# Reading mutations in a nanobody against KhpA

Target, the bacterial RNA-binding protein KhpA: MKPLLEHMVKALVDHPDEIQVKEVIEGQTLRLQLFVHTDDIGKVIGKQGKTARAIRTVLSAAPSPHKRVQLDIME

Starting nanobody (VHH): QLQLVESGGGLVQAGGSMRLSCAASGFSEILRMGWHRQAPGKQRELVAKILFQNIKYDDSVKGRFTISRDNTKNTVYLQMNSLKVEDTAVYYCAALVYIGGGSIDYWGQGTQVTVSS

Backbone model:
């Protein structure tokens, strides 16, 4: 999950070297914490959240040993 | 017109409480709101910020300050409890705005908070 998220986000941002993904396991949920440069928050979220929704859709379709995968976009 | 309007500042005794408000108007889409402060002779520093459910506080204010946001009013609040003289500063509202396919910070004019011993 982490490499997939990193790959997608690196294509979207102007500061790919500032990307950090942390994985947090909470019961049967994998929580992916995505940290990006402040100038890139808008690129990851997109207008009305459309880009973030697309990223979440890709993550939900990917094979995972966890019951749920959640994405948190962080600054 | 694009505006961030802070209110609620003033003079308070040490140990007291104060609530700041910041109303944003004219912005199309606000991503993150937050508070920074600048004490005399010091650089502006983060106090607290909120992006969706993700909240960050500076270590010096954790447990004493609480940030909250009303997205229907585009308003952010800072509840400041157990105030100390070192909390004396101009407090600035900040809004990270979706614009031009990216994000840009906008700042308010600031409101003075003075904590007397």
């Amino acid at each position: 999950m982490k490499p997939l998220l990193e790959h997608m986000v690196k294509a979207l941002v102007d500061h790919p070297d500032e990307i950090q993904v942390k994985e947090v396991i909470e019961g049967q949920t994998l929580r992916l914490q995505l940290f990006v440069h402040t100038d890139d928050i808008g690129k990851v979220i997109g207008k009305q959240g459309k880009t973030a929704r697309a990223i979440r859709t890709v993550l939900s379709a990917a094979p995972s040993p966890h019951k749920r995968v959640q994405l948190d976009i962080m600054e | 017109q694009l505006q961030l309007v802070e209110s609620g500042g003033g003079l308070v005794q040490a140990g007291g409480s104060m609530r700041l408000s910041c109303a944003a108007s004219g912005f199309s889409e606000i991503l993150r709101m937050g508070w920074h402060r600048q004490a005399p002779g010091k650089q502006r520093e983060l106090v607290a910020k909120i992006l969706f459910q993700n909240i960050k506080y500076d270590d010096s204010v954790k447990g004493r300050f609480t940030i909250s946001r009303d997205n229907t009013k585009n308003t952010v609040y800072l509840q400041m409890n157990s105030l100390k003289v070192e909390d004396t500063a101009v407090y600035y509202c900040a809004a990270l705005v979706y614009i031009g396919g990216g994000s840009i910070d906008y700042w308010g004019q600031g409101t003075q908070v003075t904590v007397s011993s």

The site on KhpA centers on a helical stretch containing Thr38, Asp39, Ile41, Gly42 and Ile45. The loop at Gly46, Lys47 and Gln48 follows it, and a strand leading to Glu75 completes the surface. The nanobody's CDR1 and CDR3 loops meet the helical stretch and target loop, CDR2 reaches Ile45 and the strand, and binder Arg32 and Lys49 form salt bridges with target Glu75. Numbering is sequential along each chain, not by an antibody scheme.

Every structure and every effect on binding described here comes from computation, not experiment. Each mutant is made from the running best, initially the starting nanobody, and compared with it.

## 1. Leu31Phe/Tyr98Phe

Problem: How does the binder fare with phenylalanine at both 31 in CDR1 and 98 in CDR3?

Solution: Leu31Phe/Tyr98Phe ranks lower and is dropped. Leu31 rests against target Ile41 and Ile45, while Tyr98 lies along target Gly42, Gly46 and Lys47 and hydrogen-bonds to the Lys47 backbone. The mutant cannot be placed reliably, and either the added bulk or the missing hydroxyl could be responsible.

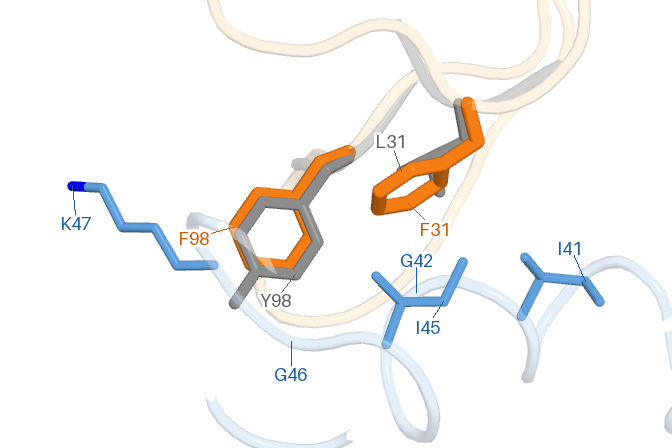
Leu31Phe/Tyr98Phe, with old side chains gray, new ones orange, and target Ile41, Gly42, Ile45, Gly46 and Lys47 blue. Throughout, dashed lines are the polar contacts of just the one model drawn; the text follows the consensus of the predictions, so the two can differ.

## 2. Glu29Asn

Problem: What happens when CDR1's Glu29 becomes a shorter, neutral amide?

Solution: Glu29Asn is predicted to bind much more weakly. Glu29 hydrogen-bonds to the backbone of target Gln48. Asparagine may fall short of that loop, though there is no dependable model of the mutant to confirm this.

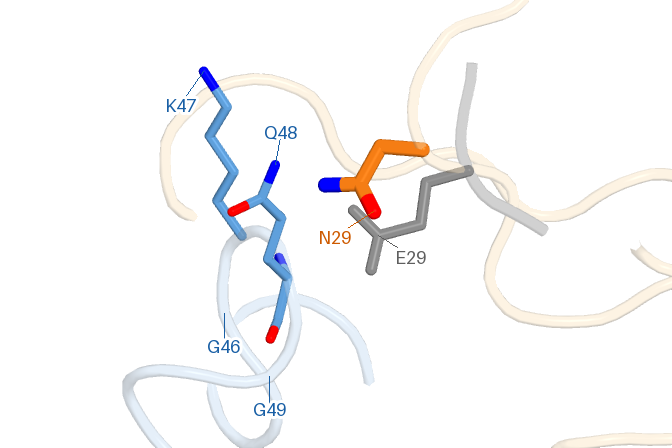
Glu29Asn beside target Gly46, Lys47, Gln48 and Gly49.

## 3. Gly102Ile

Problem: What does isoleucine do in place of Gly102 in CDR3?

Solution: With Gly102Ile, predicted affinity decreases sharply. Gly102 only grazes target Asp39, Gly42 and Lys43, and the mutant's position is uncertain. A branched side chain may crowd the helix or restrict a turn that glycine allows.

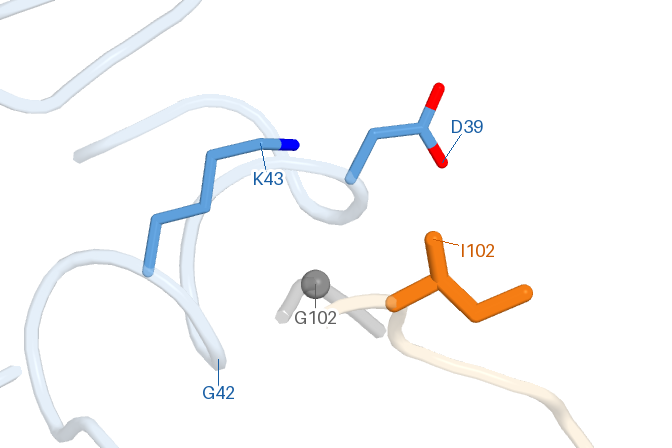
Gly102Ile with target Asp39, Gly42 and Lys43.

## 4. Tyr98Trp

Problem: How does a larger aromatic ring perform at binder position 98?

Solution: Tyr98Trp is predicted to weaken binding greatly, and no convincing complex emerges. Tyrosine lies against target Gly42 and Gly46, where the surface is mostly backbone. The wider indole may not fit there.

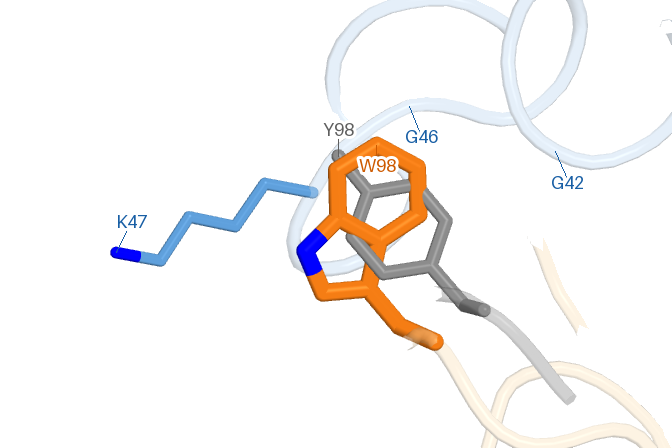
Tyr98Trp with target Gly42, Gly46 and Lys47.

## 5. Arg32Ala/Gly102Thr

Problem: What follows from alanine at 32 in CDR1 together with threonine at 102?

Solution: Arg32Ala/Gly102Thr ranks far lower, with no reliable placement. Alanine cannot keep Arg32's salt bridge to target Glu75, and threonine puts a branched side chain into CDR3. Their effects cannot be separated.

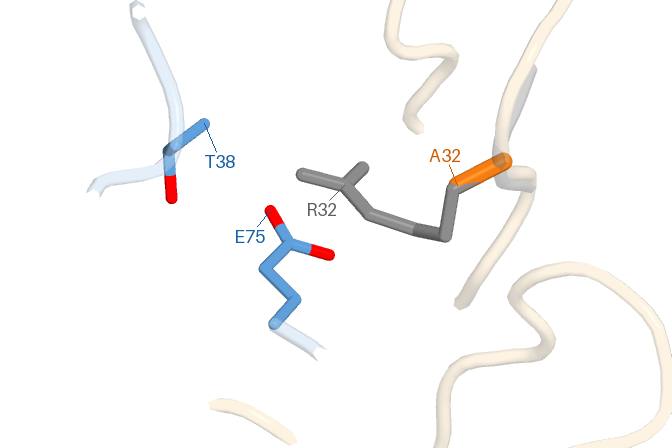
Arg32Ala, overlaid on the earlier design's pose, with target Thr38 and Glu75.

## 6. Phe52Trp/Ser103Gly

Problem: What if Phe52 in CDR2 grows while Ser103 in CDR3 loses its side chain?

Solution: Predicted affinity decreases steeply for Phe52Trp/Ser103Gly. Phe52 touches target Ile45, and Ser103 hydrogen-bonds to the backbone of target Thr38, Asp39 and Gly42. The new contacts are unresolved, so the lost hydroxyl and the larger ring are both plausible causes.

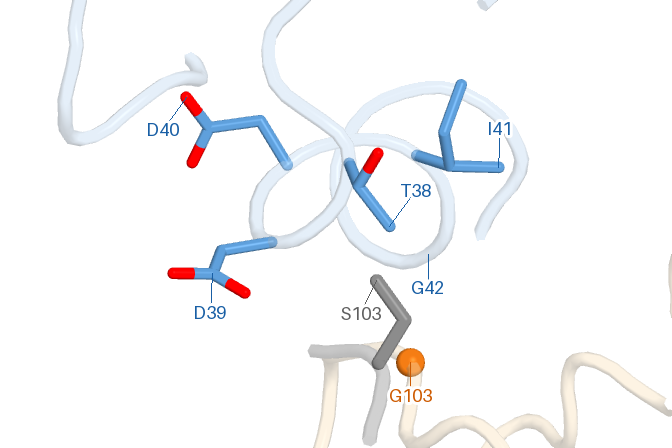
Ser103Gly with target Thr38 through Gly42.

## 7. Arg32Asn/Asn54Arg

Problem: What is the effect of swapping the binder's residues at 32 and 54?

Solution: Arg32Asn/Asn54Arg is predicted to bind far more weakly. It replaces both a salt-bridge partner of target Glu75 and CDR2's Asn54, which hydrogen-bonds to the target's Ile73 backbone and touches Met74. The mutant finds no clear binding mode, suggesting that the relocated charge does not compensate.

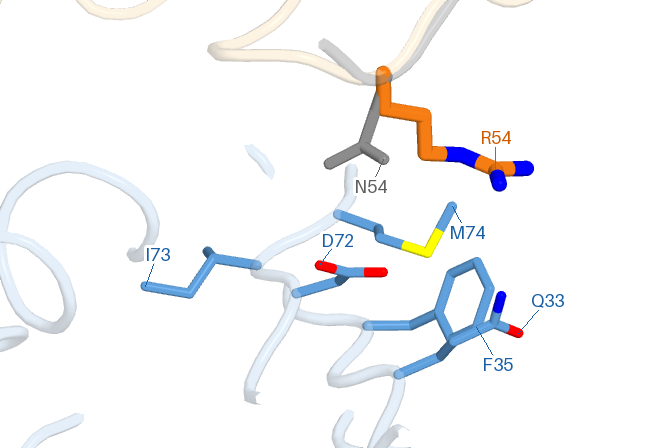
Asn54Arg, overlaid on the earlier design's pose, with target Asp72, Ile73 and Met74.

## 8. Leu31Lys/Arg32Glu

Problem: How does CDR1 respond to lysine at 31 and glutamate at 32?

Solution: Leu31Lys/Arg32Glu ranks far lower, leaving the start as the running best. No trustworthy structure results. In the original arrangement, lysine would bring a charge to target Ile41 and Ile45, and glutamate would face the like charge of target Glu75. Either could be costly.

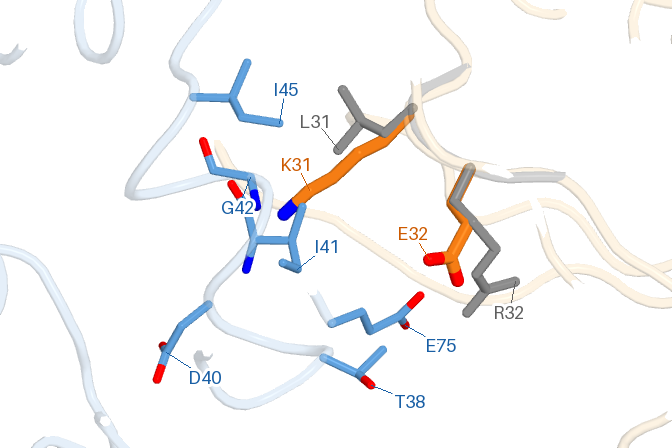
Leu31Lys/Arg32Glu, overlaid on the earlier design's pose, with target Ile41, Ile45 and Glu75.

## 9. Phe52Met

Problem: What happens when methionine replaces the ring at binder position 52?

Solution: Phe52Met is predicted to bind more tightly and becomes the running best. Methionine keeps the contact with target Ile45, and binder Asn54 gains one with target Asp72. A flexible side chain may let CDR2 settle more comfortably against the strand.

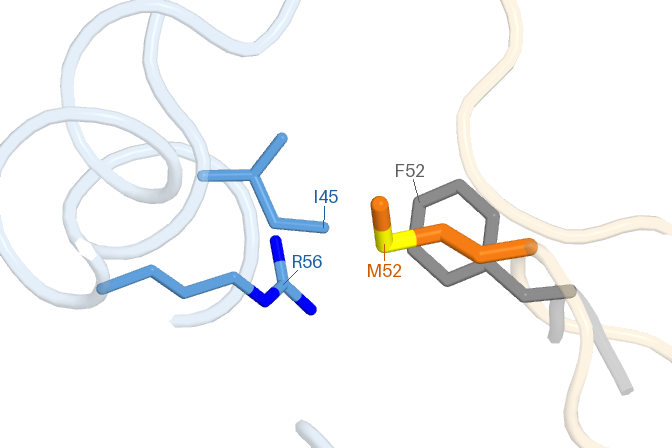
Phe52Met with target Ile45 and Arg56.

## 10. Glu29Ser

Problem: With Met52 in place, how does serine fare at binder position 29?

Solution: Glu29Ser is predicted to weaken binding severely and cannot be placed with confidence. Like asparagine, serine is short and polar, and may not span the gap that glutamate crosses to the backbone of target Gln48.

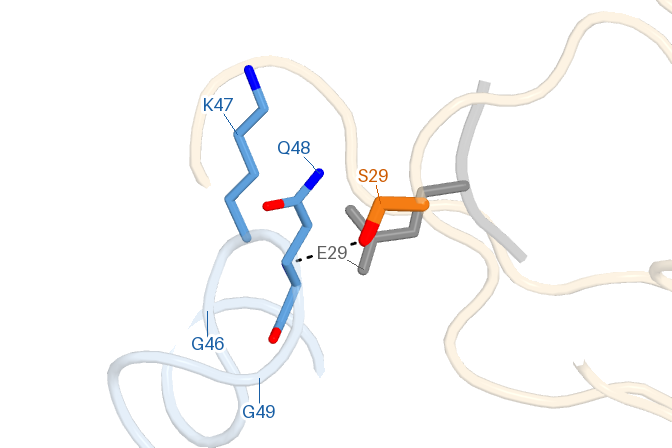
Glu29Ser beside target Gly46 through Gly49.

## 11. Gly102Arg

Problem: What does arginine do at binder position 102, near target Asp39?

Solution: Gly102Arg ranks lower. Arginine merely brushes Asp39, without a salt bridge. Binder Glu29, Leu31 and Leu51 gain contacts, but Tyr98 loses target Gly46 and Ser103 loses its bond to the Asp39 backbone. The disturbance to CDR3 apparently outweighs the gains.

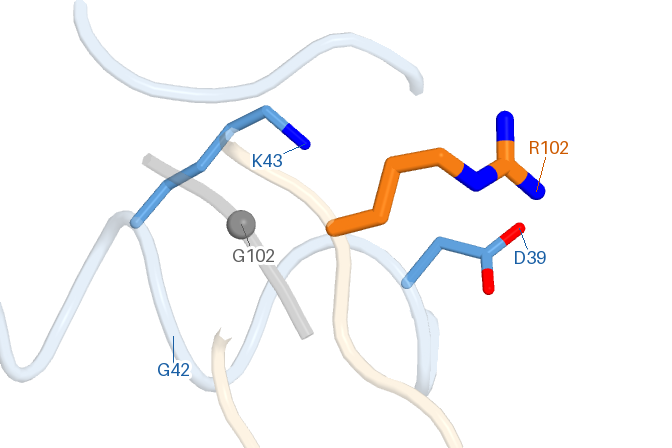
Gly102Arg with target Asp39, Gly42 and Lys43.

## 12. Leu96Val

Problem: What comes of shortening CDR3's Leu96 to valine?

Solution: Leu96Val brings a large decrease in predicted affinity. Leucine nestles against target Thr38 and Ile41. Valine is also hydrophobic but probably lacks the reach, although its contacts cannot be modelled reliably.

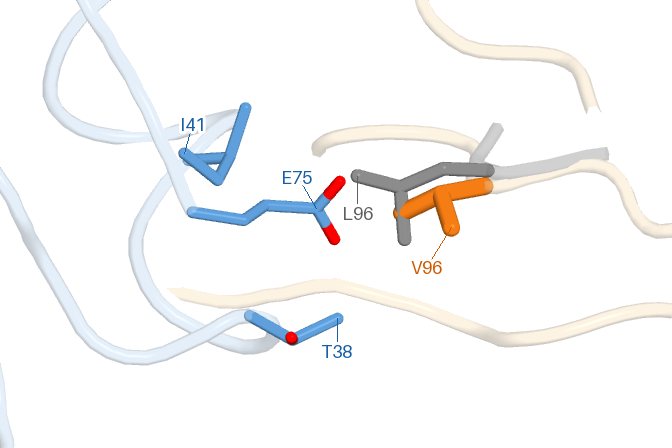
Leu96Val, overlaid on the earlier design's pose, with target Thr38, Ile41 and Glu75.

## 13. Gly102Leu/Ser103Asp

Problem: How do leucine and aspartate perform side by side in CDR3?

Solution: Gly102Leu/Ser103Asp is predicted to bind more weakly. Leu102 makes no lasting target contact. In the running best, Ser103 bonds to the backbone of target Thr38, Asp39, Ile41 and Gly42; aspartate touches Asp39 but keeps only the bonds to Ile41 and Gly42. Among other shifts, CDR1 gains contacts while binder Leu96 loses target Ile41. Neither mutation can be blamed alone.

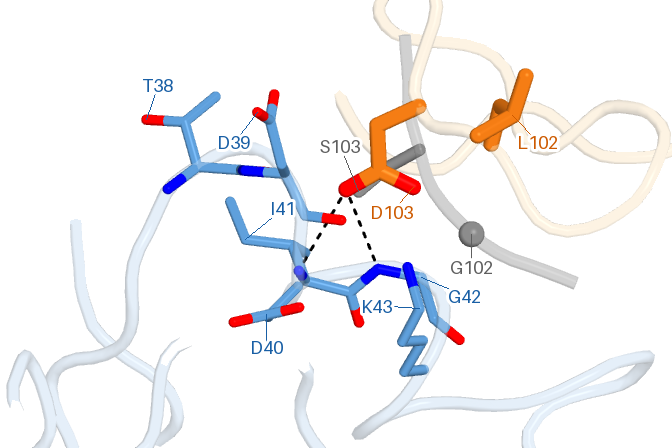
Gly102Leu/Ser103Asp with target Thr38 through Lys43.

## 14. Leu31Ile/Gly102Arg

Problem: What if arginine at binder position 102 is paired with isoleucine at 31?

Solution: Leu31Ile/Gly102Arg ranks lower, so the Phe52Met design stays. Ile31 touches target Gly42 instead of Ile41 and Ile45, and Arg102 finds no stable partner. Binder Leu51 gains target Ile73, but Leu96 loses target Thr38 and Ser103 again loses its Asp39 bond. Because Gly102Arg also ranks lower alone, isoleucine's share is unclear.

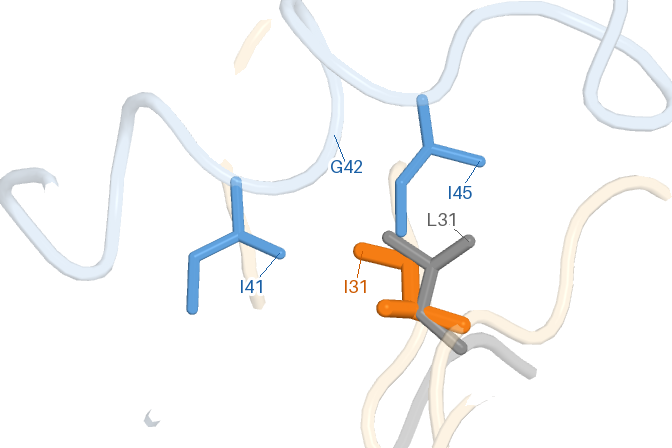
Leu31Ile with target Ile41, Gly42 and Ile45.

## 15. Glu29Phe/Met52Glu

Problem: What results from an aromatic ring at binder position 29 and an acid at 52?

Solution: Predicted affinity increases with Glu29Phe/Met52Glu, and both mutations carry forward. Phe29 trades the backbone hydrogen bond for packing against target Ile45, Gln48 and Gly49. Glu52 still touches Ile45 and adds a salt bridge to target Arg56. Binder Leu31 and Leu51 also pick up target Gly42 and Met74, respectively. Broader packing and charge pairing may both help, but neither is tested alone.

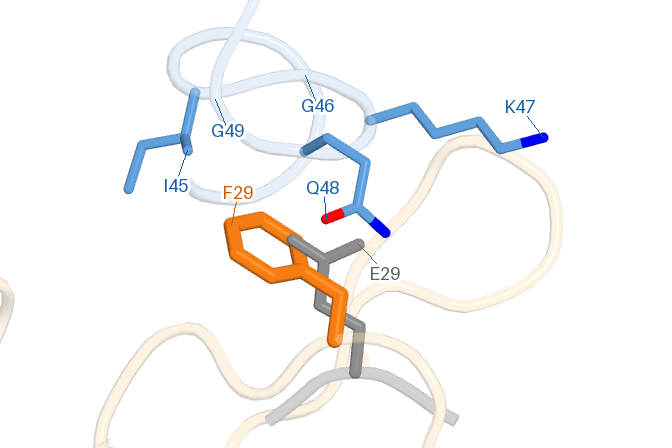
Glu29Phe with target Ile45 through Gly49.

## 16. Tyr98His

Problem: How does a smaller, polar ring fare at binder position 98?

Solution: Tyr98His is predicted to strengthen binding and is kept. In the running best, Tyr98 touches target Gly42, Gly46 and Lys47 but no longer makes its hydrogen bond. Histidine sits against target Gly42 and Lys43, while binder Phe29 leaves Gln48 for Gly42, Gly46 and Lys47. Binder Leu31 and Leu51 lose some packing. The smaller ring may make room for Phe29, so the benefit could depend on that neighbor.

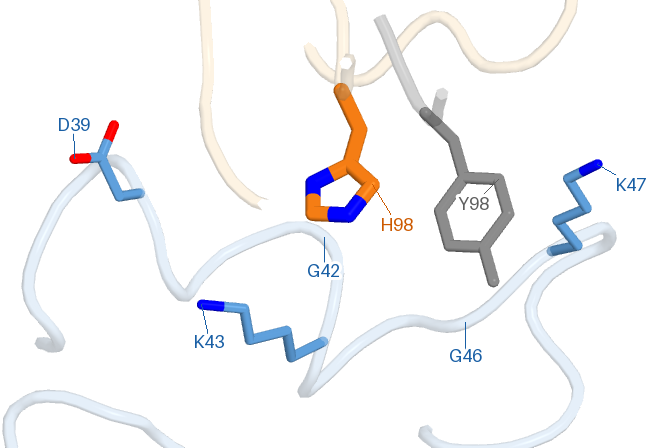
Tyr98His with target Asp39, Gly42, Lys43, Gly46 and Lys47.

## The overall best and what KhpA wants

The best design carries Glu29Phe/Phe52Glu/Tyr98His relative to the start and is predicted to bind far more tightly, with a confidently modelled interface.

Final nanobody: QLQLVESGGGLVQAGGSMRLSCAASGFSFILRMGWHRQAPGKQRELVAKILEQNIKYDDSVKGRFTISRDNTKNTVYLQMNSLKVEDTAVYYCAALVHIGGGSIDYWGQGTQVTVSS

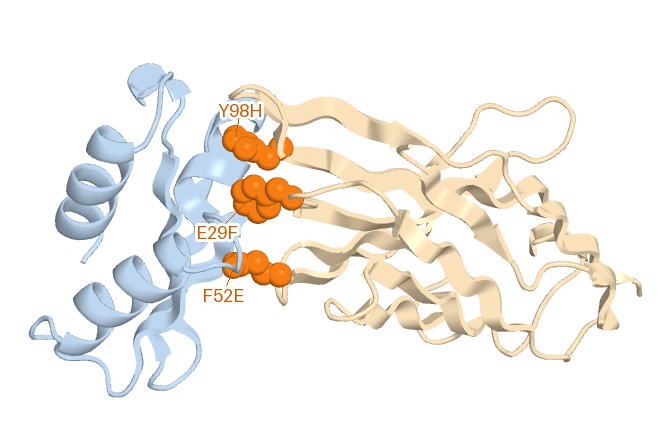
The whole final complex, with the target pale blue, the binder pale orange, and side chains that differ from the start as orange spheres.

The predictions favor hydrophobic cover over the target's helical stretch. Binder Leu31 meets Ile41 and Gly42, Leu51 spans Ile41, Ile45 and Ile73, and Leu96 reaches Thr38. They also favor a large ring at binder position 29, lying along the target loop, combined with a compact ring at 98.

Around this core, the best model pairs opposite charges: binder Arg32 and Lys49 with target Glu75, and binder Glu52 with target Arg56. Small CDR3 residues approach closely, with the Gly101 backbone bonding to target Lys43 and Ser103 to target Thr38 and Asp39. Between them, glycine is preferred at 102.

The predictions disfavor short polar residues at binder position 29, valine at 96, tryptophan at 98 and every side chain tried at 102. Replacing Leu31, Arg32, Asn54 or Ser103 also looks unfavorable, though that evidence comes only from paired mutations.